# Side-chain replacements in a minibinder against a YdhG-like protein

The target was a bacterial YdhG-like domain-containing protein.

Target sequence: MTKDEKLNNFYNQEVPWLASLNKIRTLLKSTDLVEDVKWGMPVYTINNDNVVGVASFKHHYGLWFYQGVYLTDASNLLRNAQEGKTKAMRHLHFTEDDIIDEKLITSYVDEAIQNARDGKKMPVVRSIKKVLLPTMLKNELYNDAQLKLHFTALTKAKQRAYADYINEAKQEATKRKRLDRCIPFILEGKGIDALWKKN

Starting binder: LAGIVEDYDKEFDKLFAENDNANLAPFAYVVQIMEELEVLADPDVTEDEKEEKIELLEELKEQAKKLPGQEKLVEIIQEILDRVRRN

Backbone model:
């Protein structure tokens, strides 16, 4: 399907809020934003940067602001999808029972456009989480140079997973058993998932 | 991992084209997946960063398995994991 066919299908779909979607489209097309399609949804861009998208789902529809974290949102209407999985994206959520407030939507869209022009974009987070080693593991590494060599060659994520598995046990005897189970896989350069894999 | 962002952007276009009434859950997963791929596509990505993103993608795959009707999303996440592990 071409871009125009995808847009036509979206803005003619059989939903109770079709009139609301087309009001939103008219509002967005009156701005400096350029209409495009991404992942089957209309998106609106400035300088090839996605600013806002329009989505229609089984029981709701809304506006997705790609850098919504920078919106003032004085009325506290923005939601973060999937329990905060997205860091920058926020959305306005509407159902069949909602009446579109064009002034409100215009204020959010105008701020989003200005934020895009100002270059406000959340950088990708690249921090590495700390590794906190249990005492029993520290002692084992101090006393076994080969184990230490293989453990320190593991990524921080793998080191952390082993440490957490040992730390989750309350009793020292259980910690000992867990550490003993980990040692062969550490020596092979494997992560803790090797403990639970079959085949 | 050159081209991984463009390749999966196209793959997710196909995923959503096959879903007349996509719900919020797959969309949010795809947004997060694409954010992780931006890090992995950096030629200077470190092994520590790569493994952190693998861990996150495995978590997303397990969560996506719980979504009804999202078997294709799960397959795509697995294909991404396989590609990342090869490189």
């Amino acid at each position: 399907m071409t871009k125009d066919e995808k847009l036509n299908n979206f803005y003619n779909q059989e939903v109770p809020w079709l009139a609301s979607l087309n009001k939103i489209r008219t509002l967005l097309k009156s701005t400096d934003l350029v209409e495009d399609v991404k992942w089957g949804m209309p998106v609106y861009t400035i300088n090839n940067d996605n600013v806002v998208g329009v989505a229609s789902f089984k029981h709701h529809y809304g506006l997705w602001f790609y850098q919504g974290v920078y919106l003032t949102d004085a009325s506290n209407l923005l939601r973060n999808a999937q329990e905060g999985k997205t860091k920058a994206m926020r959305h306005l959520h509407f159902t069949e029972d909602d009446i579109i407030d064009e002034k409100l939507i215009t204020s959010y869209v105008d701020e989003a456009i200005q934020n895009a022009r100002d270059g406000k974009k959340m950088p990708v987070v690249r921090s590495i989480k700390k590794v906190l080693l249990p005492t029993m593991l520290k002692n084992e590494l101090y006393n076994d140079a080969q184990l230490k060599l293989h453990f320190t060659a593991l990524t921080k994520a793998k080191q952390r997973a082993y440490a957490d598995y040992i730390n989750e046990a309350k009793q020292e005897a259980t910690k000992r058993k867990r550490l003993d189970r980990c040692i062969p896989f550490i020596l092979e350069g494997k992560g803790i998932d090797a403990l639970w894999k079959k085949n | 991992l050159a081209g991984i962002v463009e390749d999966y952007d196209k793959e997710f276009d196909k995923l959503f084209a096959e879903n007349d009434n996509a719900n919020l859950a797959p969309f949010a997963y795809v947004v997060q997946i694409m954010e992780e791929l931006e890090v992995l596509a950096d030629p200077d990505v470190t092994e520590d960063e790569k493994e952190e993103k693998i861990e996150l993608l495995e978590e997303l795959k397990e969560q996506a398995k719980k979504l009804p009707g999202q078997e294709k999303l799960v397959e795509i996440i697995q294909e991404i994991l396989d590609r990342v592990r090869r490189n």

All structures and binding outcomes were computed, and none was measured.

## Helix 1 and the target's W39 loop

In the first trial, the binder replacement D9Q was predicted to be damaging. The aspartate in helix 1 had formed a salt bridge with target K38 and a hydrogen bond to target W39, whereas glutamine only rested against W39. Removing the charge probably contributed, although binder D42 also lost its salt bridge to target R126.

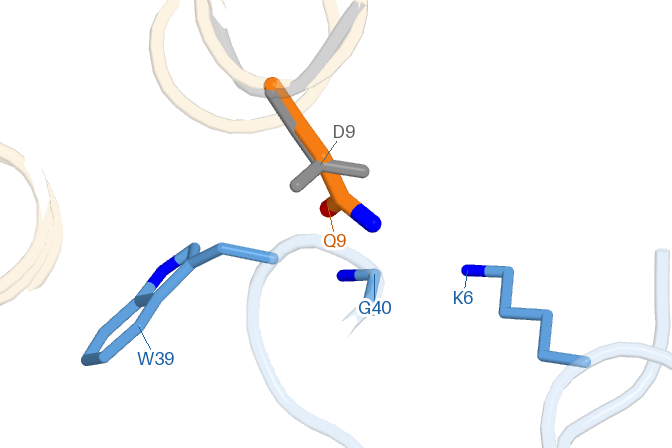
D9Q near target K6, W39 and G40, with the old binder overlaid on the new pose (old side chain gray, new orange, target residues blue). Only one of the repeated predictions is pictured each time, with dashes for its possible hydrogen bonds; the description keeps to bonds found in a majority of the models.

F12I, also in helix 1, was predicted to be tolerated. Isoleucine lay against target W39 as phenylalanine had, suggesting that this nonpolar contact did not need an aromatic ring. The starting design remained the current lead.

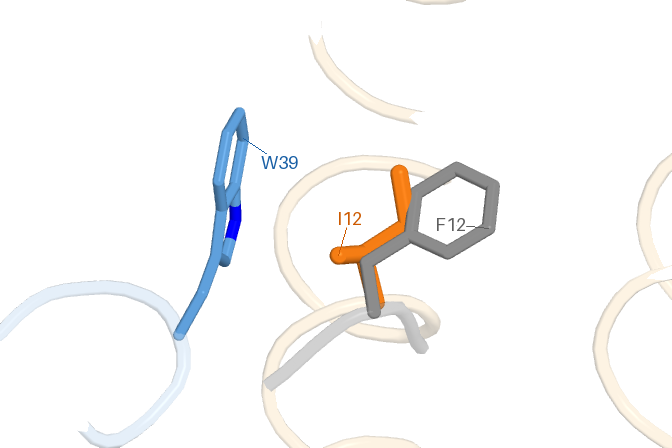
F12I beside target W39.

## The target's strands and R126 loop

L24W+E49L was predicted to bind better and became the current lead. In helix 2, leucine had touched target F57 and W64; tryptophan kept both, reached A55, H60, G62 and H91, and hydrogen-bonded to H93. Binder N23 also gained a hydrogen bond to target H60. In helix 3, position 49 exchanged a salt bridge with target R126 for a glancing contact with V125. Broader coverage of the strands plausibly drove the gain, but the trial did not separate the replacements.

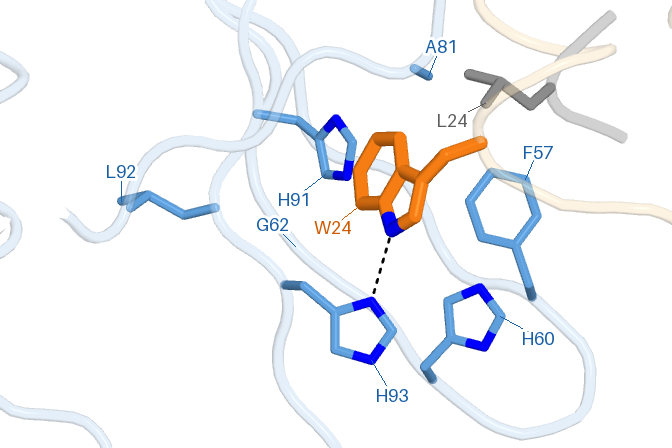
L24W among target F57, H60, G62, H91 and H93.

With L49Y, the design was predicted to bind worse. Leucine had only grazed target V125, while tyrosine lay against target R126 and hydrogen-bonded to it. Distant changes may have outweighed this: binder N23 lost its bond to target H60, and binder W24 switched its bond from target H93 to H91.

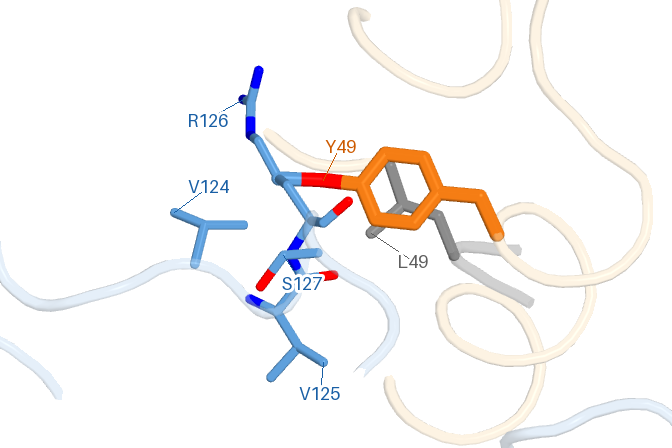
L49Y alongside target V124, V125, R126 and S127.

Q32T in helix 2 was predicted to be neutral and was not retained. Threonine preserved glutamine's hydrogen bond to target Q82 and added contact with target K87, so a shorter polar group apparently served equally well.

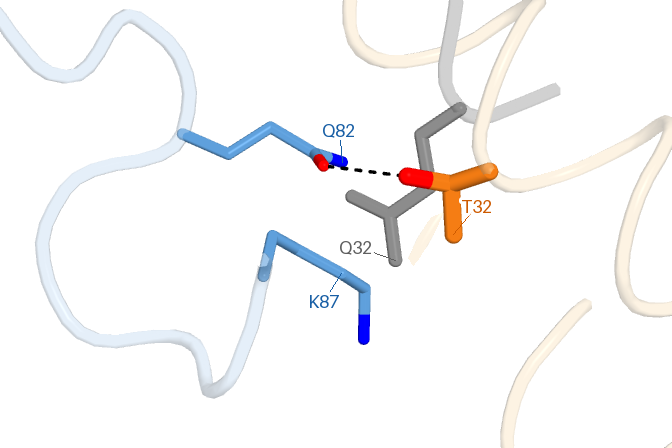
Q32T with target Q82 and K87.

W24K+K53M was predicted to be severely damaging. The variant could not be placed reliably on the target, leaving its contacts unknown. Putting a charged chain in place of the broad tryptophan ring was a likely cause, since binder K53 in helix 3 had only brushed target V124 and V125, but neither replacement was tested alone.

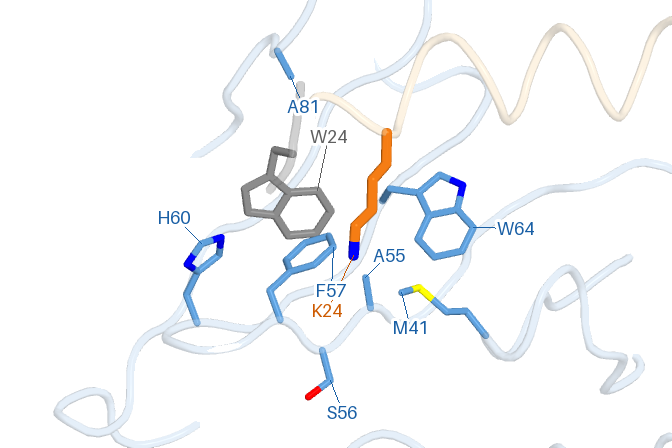
W24K overlaid on the earlier design's pose, near target A55, F57, H60 and W64.

The W24T variant was predicted to bind worse than the current lead. Threonine still met target F57, H60 and W64, but no longer reached A55, G62, H91 or H93, and binder N23 lost its bond to target H60. This single replacement supported the value of a large side chain here.

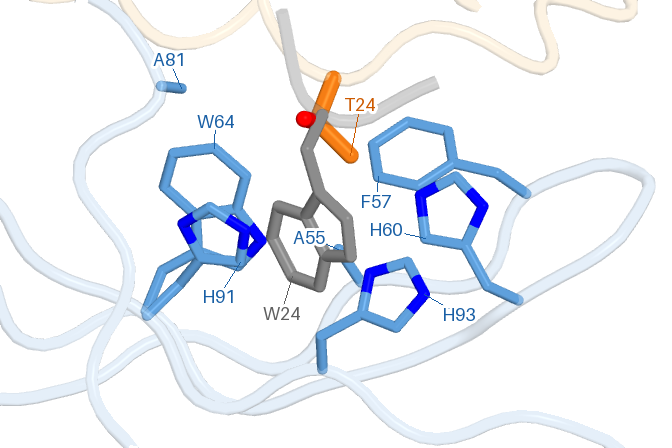
W24T with target A55, F57, H60, W64, H91 and H93.

## Helix 3 and the region around target R160

A22V+E55F left predicted binding about the same. Valine in the binder loop kept alanine's contact with target F57. In helix 3, phenylalanine traded a salt bridge with target R160 for nonpolar contacts with A161 and I192, possibly an even exchange. Neither replacement was carried forward.

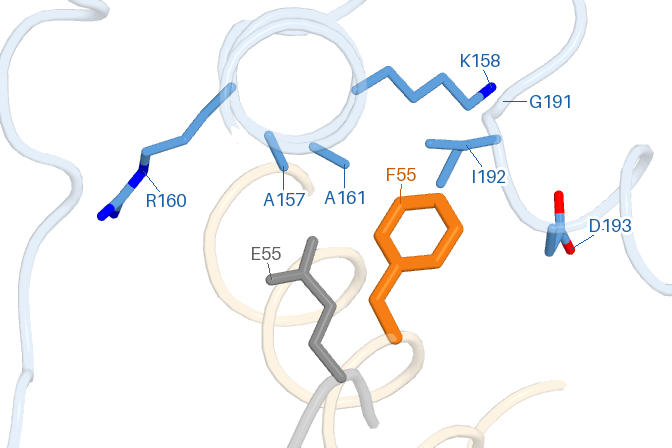
E55F near target R160, A161 and I192.

E47A was predicted to be tolerated, and the current lead stayed unchanged. Both glutamate and alanine made only marginal contact with target T155, consistent with a peripheral position on helix 3.

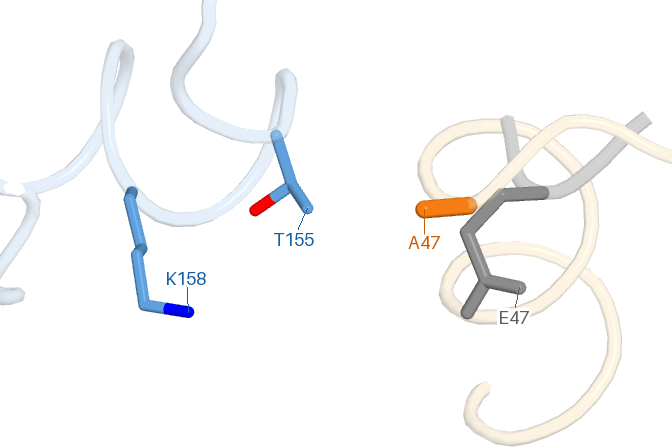
E47A near target T155 and K158.

## Helix 2 and the target's aromatic surface

W24Y+E35V was predicted to be damaging. Tyrosine retained much of the tryptophan site and reached target A81, but lost A55, G62 and the hydrogen bond to H93. Valine touched target V124, where glutamate had lacked a steady partner. Hydrogen bonds from binder N23 and Q32 also disappeared. Poorer polar pairing may have mattered, though neither replacement could be singled out.

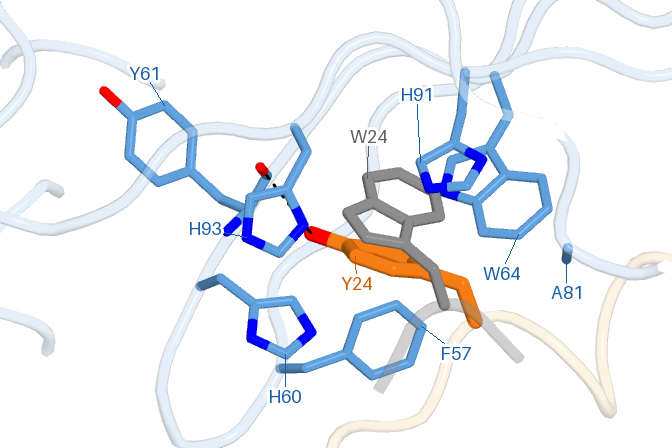
W24Y among target F57, H60, W64, A81, H91 and H93.

For V31Y, predicted binding was essentially unchanged, and valine was kept. Tyrosine met the same target residues, W39, Y66 and M89, suggesting that the site had room for a ring without rewarding it.

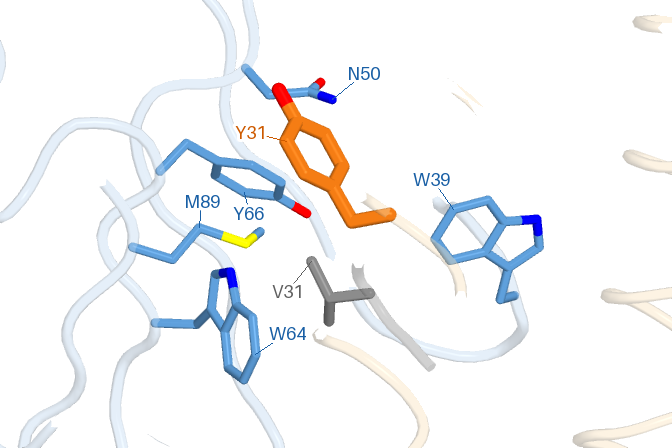
V31Y with target W39, W64, Y66 and M89.

## Charged positions on helices 1 and 3

D9V+K53I was predicted to bind far worse, and no dependable model of the complex emerged. In the current lead, D9 had only skimmed target K38 and W39, and K53 target V124 and V125, so these contacts did not explain the size of the loss. Both replacements put a β-branched residue in a helix, which may have been unfavorable.

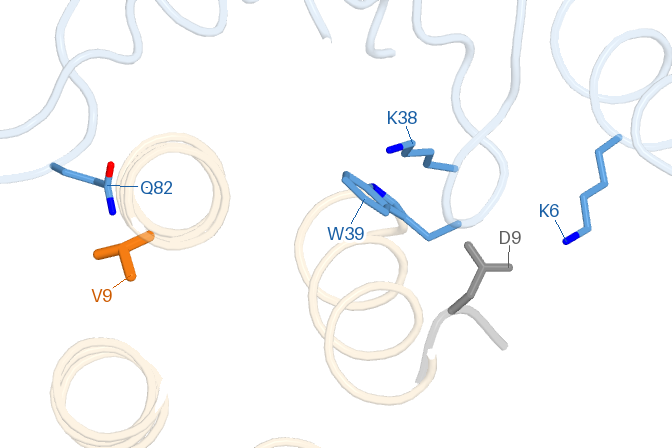
D9V overlaid on the earlier design's pose, near target K6, K38 and W39.

E51Q was predicted to be damaging. Glutamate had rested against target A157, whereas glutamine found no lasting partner. Binder E52 and E55 also lost their salt bridges to target R160, suggesting that the negative charge helped hold helix 3 against this basic region.

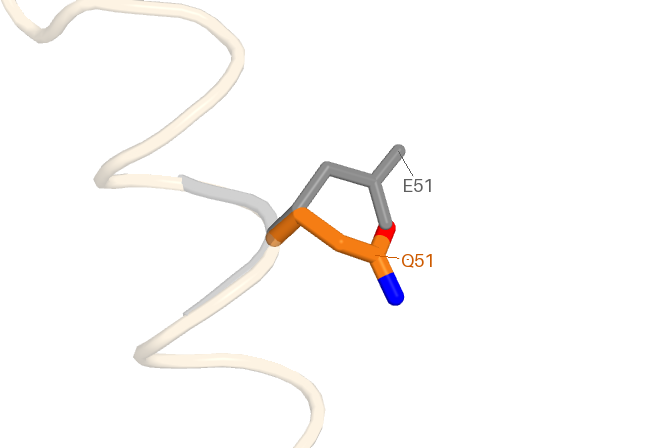
E51Q with the old binder overlaid on the new pose and no target residue close enough to draw.

The E52V+Q63W variant was predicted to bind much worse. Valine lost glutamate's contact with target I128 and its salt bridge to R160, while the previously unengaged position 63 now touched target Q82. The binder shifted, and its D13, F16 and F27 no longer lay against target W39. That disruption probably mattered, but could not be assigned to either replacement.

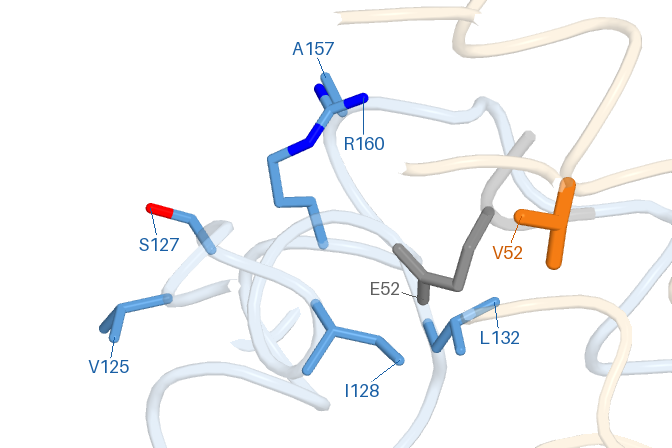
E52V near target I128, A157 and R160.

## Helix 2 from target V124 to the strands

E35D was predicted to be advantageous and entered the current lead. The shorter acid settled against target V124, whereas glutamate had made no steady contact. Binder W24 gained a hydrogen bond to target H91, and binder V39 and D48 reached target R126 and I128, respectively, although binder A28 and Q32 lost contact with target Q82. The benefit may have come from small adjustments across the interface.

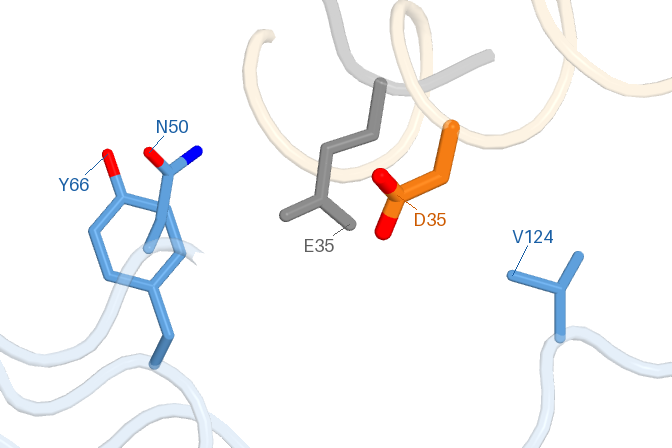
E35D with target N50, Y66 and V124.

Adding F27L gave a design predicted to bind better, which became the current lead. Leucine contacted target W39, M41, W64 and M89, just as phenylalanine had, and neighboring binder A28 gained contact with M89. The smaller side chain may have fitted this hydrophobic site more comfortably, though the contacts alone did not establish why.

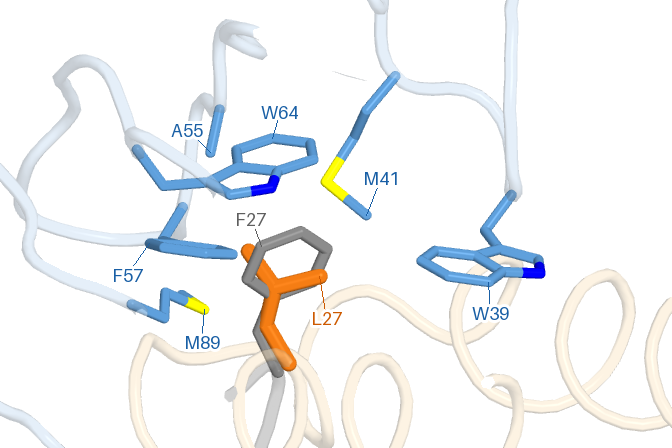
F27L among target W39, M41, W64 and M89.

W24F was predicted to be tolerated, and tryptophan was retained. Phenylalanine covered nearly the same target surface, including A55 and G62, without the hydrogen bond to H93. Threonine and tyrosine had both missed A55 and G62, so coverage appeared more important than that bond.

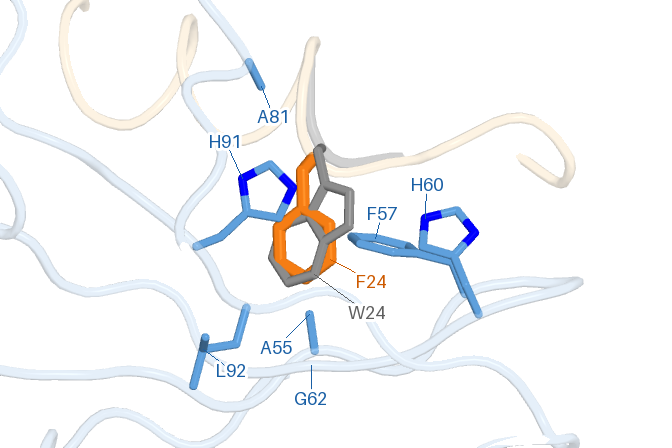
W24F with target A55, F57, H60, G62 and H91.

## Helix 3 beside target I128

E52I was predicted to be strongly damaging and was not kept. Glutamate had made only light contact with target I128, K129 and A157 in the current lead, and isoleucine made no steady contact. The binder shifted, and its E59 lost a salt bridge to target K85. As the variant containing E52V had also shifted, glutamate may have helped orient helix 3 in a way that β-branched nonpolar residues could not.

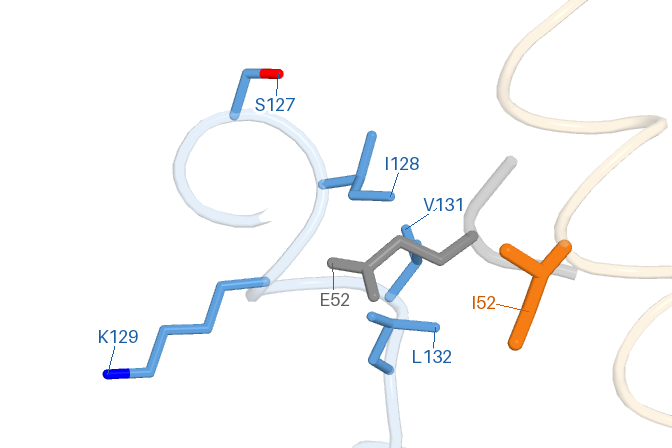
E52I near target S127, I128, K129 and L132.

## The whole interface

The best design carried L24W+F27L+E35D+E49L. It was predicted to bind far better than the start, with a confidently modelled interface.

Final binder: LAGIVEDYDKEFDKLFAENDNANWAPLAYVVQIMDELEVLADPDVTEDLKEEKIELLEELKEQAKKLPGQEKLVEIIQEILDRVRRN

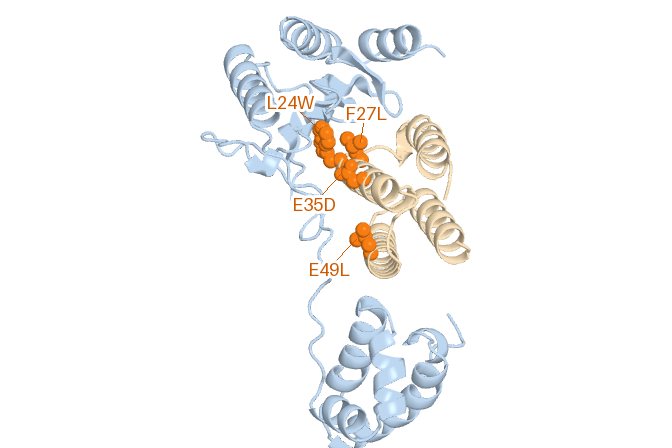
The final complex, with the target pale blue, the binder pale orange and side chains that differ from the start as orange spheres.

The predictions favored a nonpolar cluster around target W39, supplied by binder positions 12, 16, 27, 30, 31 and 34 and bordered by binder D9 and D13. Leucine was preferred to phenylalanine at 27, while 12 accepted isoleucine and 31 tyrosine. Position 24 was best served by tryptophan or phenylalanine spread across target A55, F57, G62 and W64, and position 35 by aspartate. On helix 3, the models favored glutamates at 51 and 52 near the target's basic residues, and leucine over tyrosine at 49. Binder positions 22, 32, 47 and 55 were more permissive.

The predictions argued against a small polar residue at 24 and against removing the charge at 9, 51 or 52. Lysine at 24 and nonpolar residues at 53 also warranted caution, although they appeared only in paired replacements, each predicted to be severely damaging.